# Side-chain changes in a nanobody against a Nitrososphaeria multi-ubiquitin domain-containing protein

Target, a multi-ubiquitin domain-containing protein from Nitrososphaeria: MELTKVERENKVYVNDKAIVLDKNAITASELLELAGFSSLAYNIYLVLDRKRKKSKLLGENKKIKVETGMRFDATLKQT

Starting nanobody, numbered sequentially along the chain: QVQLVESGGGLVQAGGSLRLSCAASGSTEGINFAGWYRQAPGKQRELVATIDSLGVLAYADSVKGRFTISRDNAKNTVYLQMNSLKPEDTAVYYCRHIYRVDGRPRLYWGQGTQVTVSS

All structures and outcomes here were computed, and no binding was measured.

## D52N+S53Q+Y59S

The CDR2 changes D52N+S53Q+Y59S were predicted to be deleterious. In the parent sequence, D52 hydrogen-bonded to target Y42, S53 had no stable contact and Y59 grazed target L40. The new design could not be placed reliably on the target, leaving the cause unresolved.

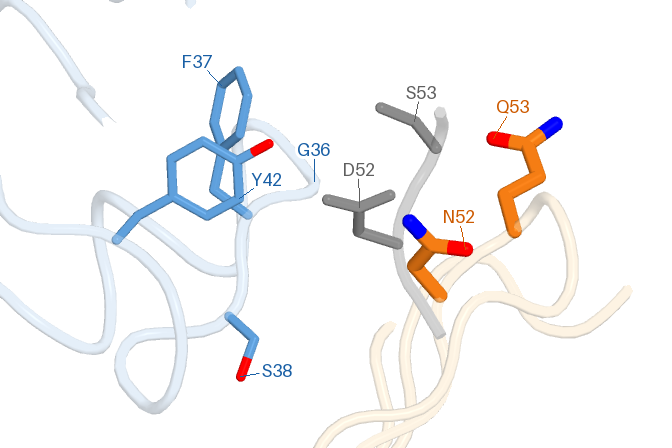
D52N and S53Q near target G36, F37, S38 and Y42, with old side chains gray, new ones orange and target residues blue. The close-ups each come from a single predicted structure, whose polar contacts are dashed; only those that persist from model to model count as bonds in the text.

## V101I

V101I was predicted to be neutral and was not kept. Neither side chain at this CDR3 position made lasting contact with the target.

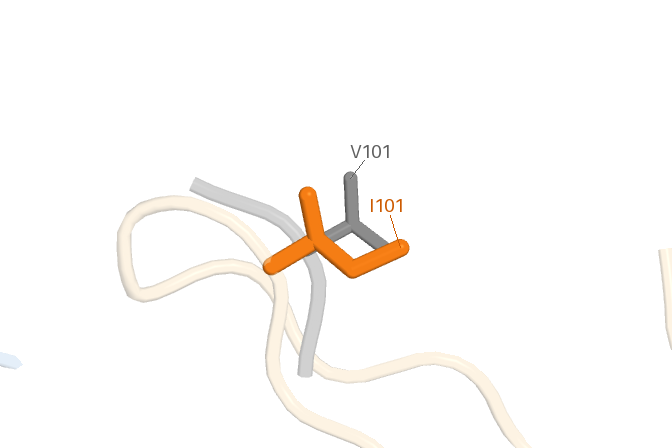
V101I, with no target residue close enough to draw.

## R100L

The predicted effect of R100L in CDR3 was strongly positive. The arginine had packed against target K17, I19 and A35 and hydrogen-bonded to the A35 backbone, but its positive charge lay close to that of K17. Leucine retained the packing on K17 and I19, and binder S53 settled against target G36. Relief of charge repulsion probably outweighed the lost hydrogen bond. This design became the parent sequence.

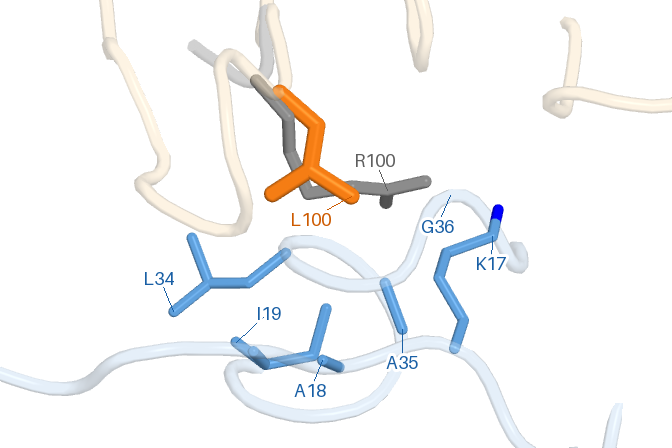
R100L beside target K17, A18, I19, L34, A35 and G36.

## Y59V+I98Y+L100W

Y59V+I98Y+L100W was predicted to be strongly deleterious. Binder position 59 still only brushed target L40, and Y98 lay against target E33 and L34 as isoleucine had. W100 kept target I19 but traded K17 for L34. The larger rings may have crowded CDR3, though no single change could be blamed.

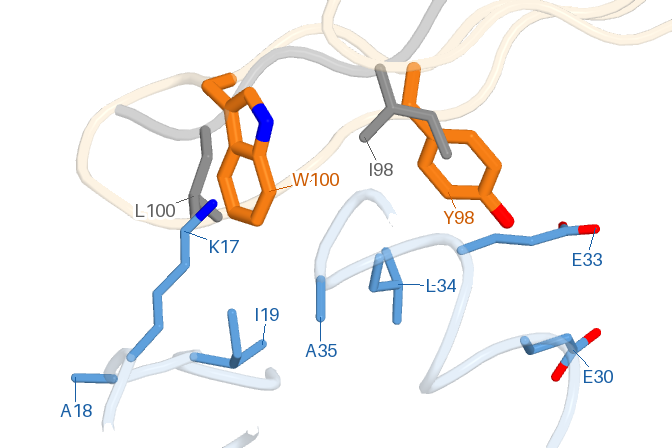
L100W and I98Y with target K17, A18, I19, E30, E33, L34 and A35.

## P105R

P105R had a negative predicted effect. Like proline, arginine packed on target I19 and L34. It added a hydrogen bond to the L34 backbone, while binder R106 gained a salt bridge to target D22 and binder L107 reached target E30. However, R105 brought positive charge near target K17, binder L100 lost its packing, and binder G103 lost its backbone hydrogen bond to target V20. These costs apparently exceeded the gains.

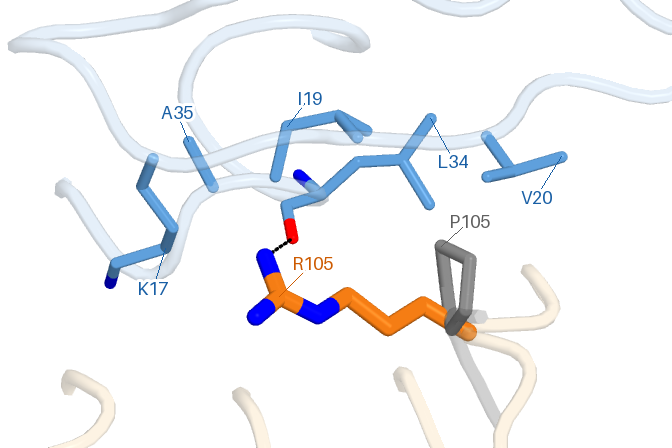
P105R alongside target K17, I19, V20, L34 and A35.

## L100F+L107M

Together, L100F+L107M were predicted to be deleterious. In CDR3, M107 packed on target L34 as leucine had, while F100 kept target I19 but lost K17. An aromatic ring may fit position 100 less well than leucine, but it was again accompanied by another change.

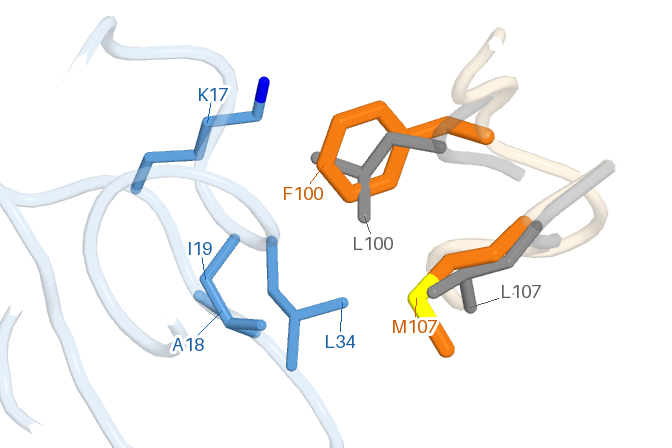
L100F and L107M near target K17, A18, I19 and L34.

## P105L

For P105L, the predicted effect was strongly negative. Leucine held on to target L34 but not I19. Binder L100 lost target K17 and I19, and binder F33 lost target G36, although binder T50 gained packing on target L40. Since charged and hydrophobic replacements both dislodged L100, the rigid proline probably helped shape CDR3.

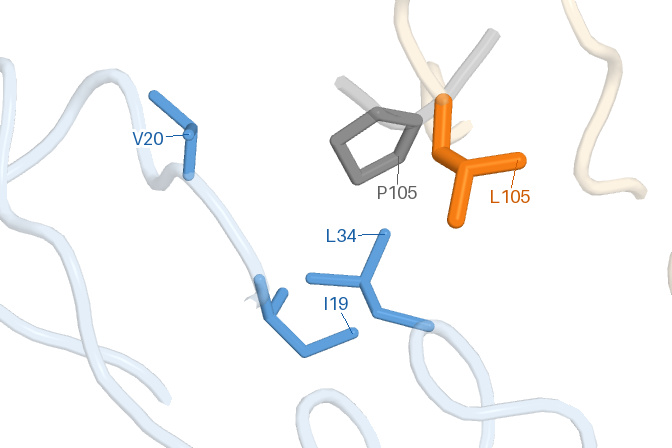
P105L next to target I19, V20 and L34.

## F33N+T50R+L107R

F33N+T50R+L107R was predicted to be strongly deleterious. In CDR1, F33 had covered target E33, G36, F37 and S38, whereas N33 hydrogen-bonded to E33 and packed only on G36. In CDR2, R50 exchanged threonine's hydrogen bond to target S38 for a salt bridge to target E33, which lost its bonds to binder Y37 and R96. Binder R107 paired with target E30 but sat near the positive target K23. The new salt bridges thus seemed to come at the price of displaced partners and repulsion.

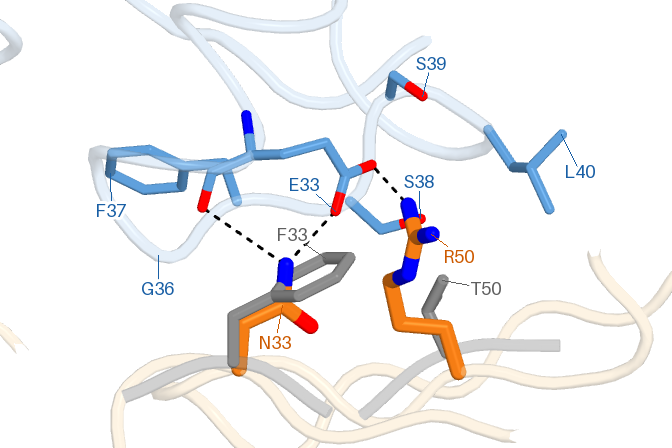
F33N and T50R facing target E33, G36, F37, S38, S39 and L40.

## L54I+Y59E+G103P

The predicted effect of L54I+Y59E+G103P was negative. In CDR2, I54 lost leucine's faint contact with target Y42, and E59 remained at the edge of target L40. In CDR3, P103 preserved the backbone hydrogen bond to target V20 and added packing on A18 and V20. The contacts did not explain the decline.

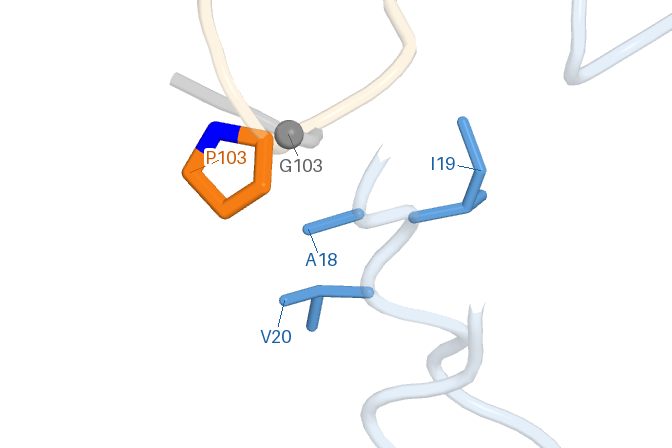
G103P beside target A18, I19 and V20.

## N32F+F33N

N32F+F33N, in CDR1, was predicted to be beneficial and gave the next parent sequence. N32 had only skimmed the target, whereas F32 packed on target A35 and G36, where small side chains leave room for a ring. Binder N33 replaced phenylalanine's broad packing with hydrogen bonds to the side chain and backbone of target E33, still touching G36.

Binder D52 gained packing and a hydrogen bond at target S38, and binder L54 met target F37. Binder Y37 lost its bond to target E33, and binder L100 lost its packing. Shifting the ring by one position may have seated CDR1 and CDR2 better, but neither change was tried alone.

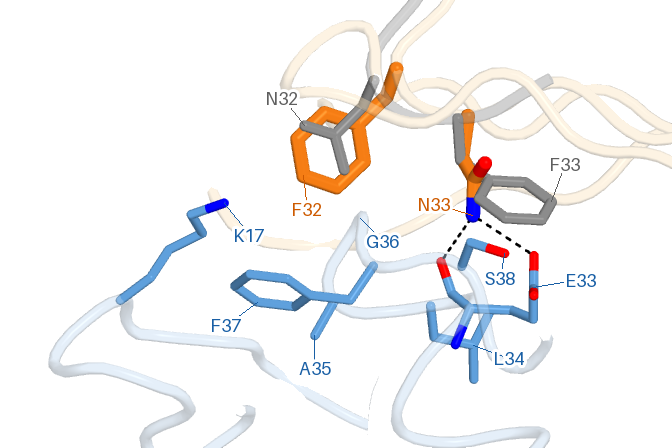
F33N and N32F with target K17, E33, L34, A35, G36, F37 and S38.

## E29G

E29G was neutral in the prediction and was set aside. This CDR1 position had no persistent target contact with either residue.

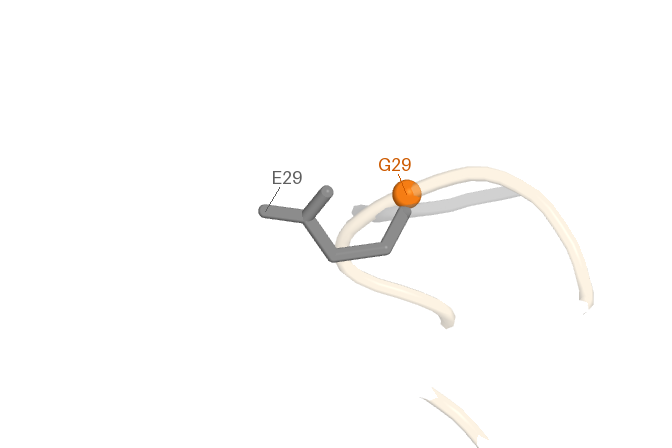
E29G, with no target residue near enough to be shown.

## D52Y+I98H

D52Y+I98H had a strongly negative predicted effect. Binder D52 had rested on target F37 and S38, hydrogen-bonding to the S38 backbone, and binder I98 had packed on target E33 and L34. No dependable binding arrangement emerged afterward. Extra bulk at 52, greater polarity at 98, or both could have been responsible.

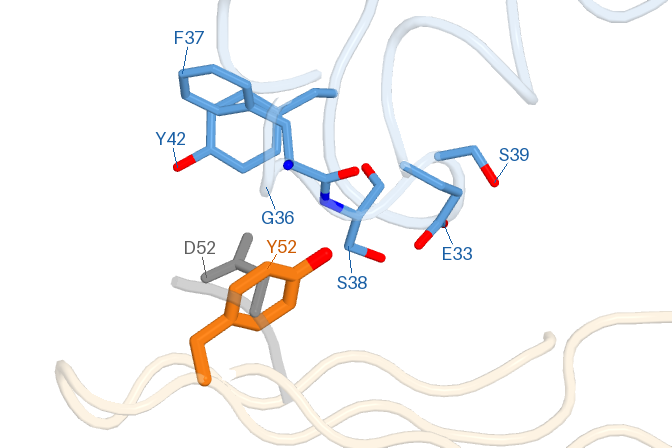
D52Y near target E33, G36, F37, S38, S39 and Y42.

## N33A+G103L+L107A

N33A+G103L+L107A was predicted to be beneficial and was carried forward as the parent sequence. Binder L103 kept glycine's backbone hydrogen bond to target V20 and added hydrophobic packing on that valine. Binder A33 gave up the hydrogen bonds to target E33 and only grazed G36, while position 107 stayed marginal to target L34.

Elsewhere, binder R96 formed a salt bridge to target E30 and binder P105 reached target L21, while binder D52 lost target F37 and S38. A closer CDR3 fit was a plausible cause, though the credit could not be divided among the changes.

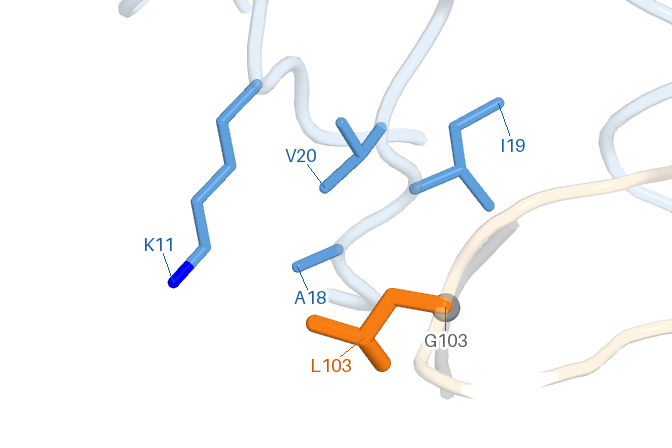
G103L against target K11, A18, I19 and V20.

## S53R

The predicted effect of S53R in CDR2 was neutral, so serine stayed. It had packed on target G36 and hydrogen-bonded to its backbone. Arginine kept the backbone-to-backbone bond, extended the packing to target K17 and F37, and bonded to the target A35 backbone. Repulsion from K17 may have cancelled these gains.

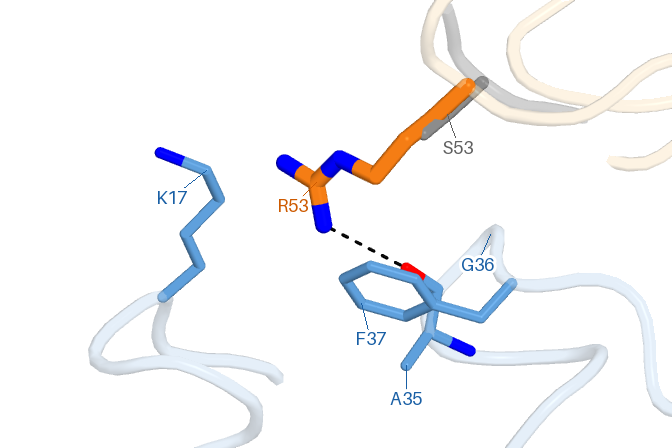
S53R among target K17, A35, G36 and F37.

## L103W

L103W was predicted to be neutral and was not adopted. Tryptophan preserved leucine's packing and backbone hydrogen bond at target V20 and also reached target K11. The added bulk was tolerated without evident benefit.

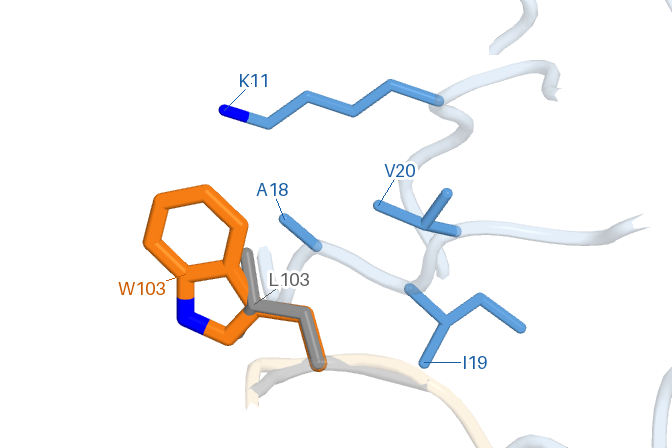
L103W beside target K11, A18, I19 and V20.

## T28D+L103N+R104V

T28D+L103N+R104V was predicted to be deleterious. Position 28 in CDR1 stayed clear of the target. In CDR3, N103 lost leucine's packing and backbone bond at target V20, while V104 still touched V20 but lacked arginine's salt bridge to target E9. Binder P105 shifted from target L21 to I19. The losses at 103 and 104 were the likely cause, although they were not separated.

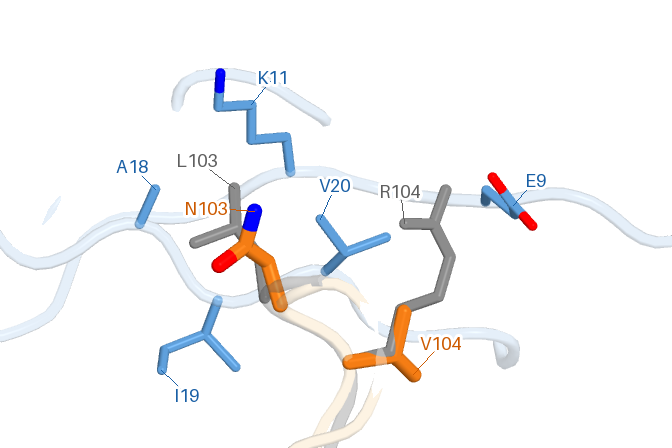
L103N and R104V near target E9, K11, A18, I19 and V20.

## The final design and what the target wants

The best design carried N32F+F33A+R100L+G103L+L107A. It had a confidently modelled interface and was predicted to be strongly beneficial relative to the start.

Final sequence: QVQLVESGGGLVQAGGSLRLSCAASGSTEGIFAAGWYRQAPGKQRELVATIDSLGVLAYADSVKGRFTISRDNAKNTVYLQMNSLKPEDTAVYYCRHIYLVDLRPRAYWGQGTQVTVSS

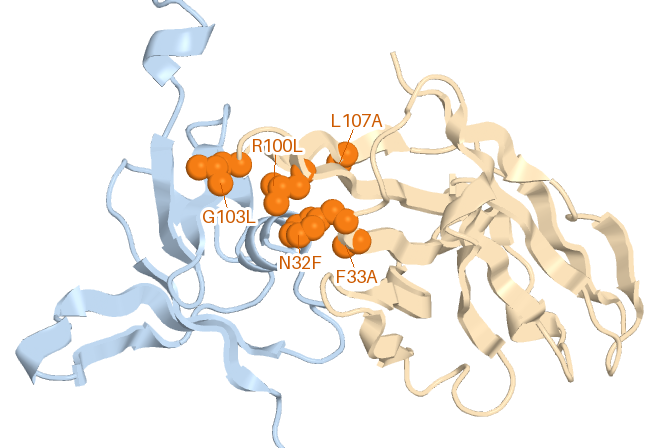
The final complex, with the target pale blue, the binder pale orange and side chains that differ from the start as orange spheres.

The predictions favored a CDR3 fitted against the target's hydrophobic residues: I98 on target E33 and L34, proline at 105 on target L21 and L34, and leucine or tryptophan at 103 on target V20, backed by a backbone hydrogen bond. Binder R96 and R104 supplied positive partners for target E30 and E9. The clearest single gain came from uncharged leucine at binder position 100, probably by removing repulsion, since its packing later disappeared.

Along the target's A35 to L40 stretch, the favored design placed an aromatic ring at 32 on target A35 and G36, with a small neighbor at 33. Small polar S53 and T50 hydrogen-bonded to target G36 and S38, while framework L47 and CDR2 A58 gave hydrophobic cover to target L40.

The predictions argued against replacing binder P105, and positive charge near target K17 was at best neutral. Aromatic residues at binder 98 or 100, replacements of D52 and arginine at 50 appeared only in poorer designs, though always with other changes. Extra contacts were no guarantee of a predicted gain, especially when they displaced existing ones.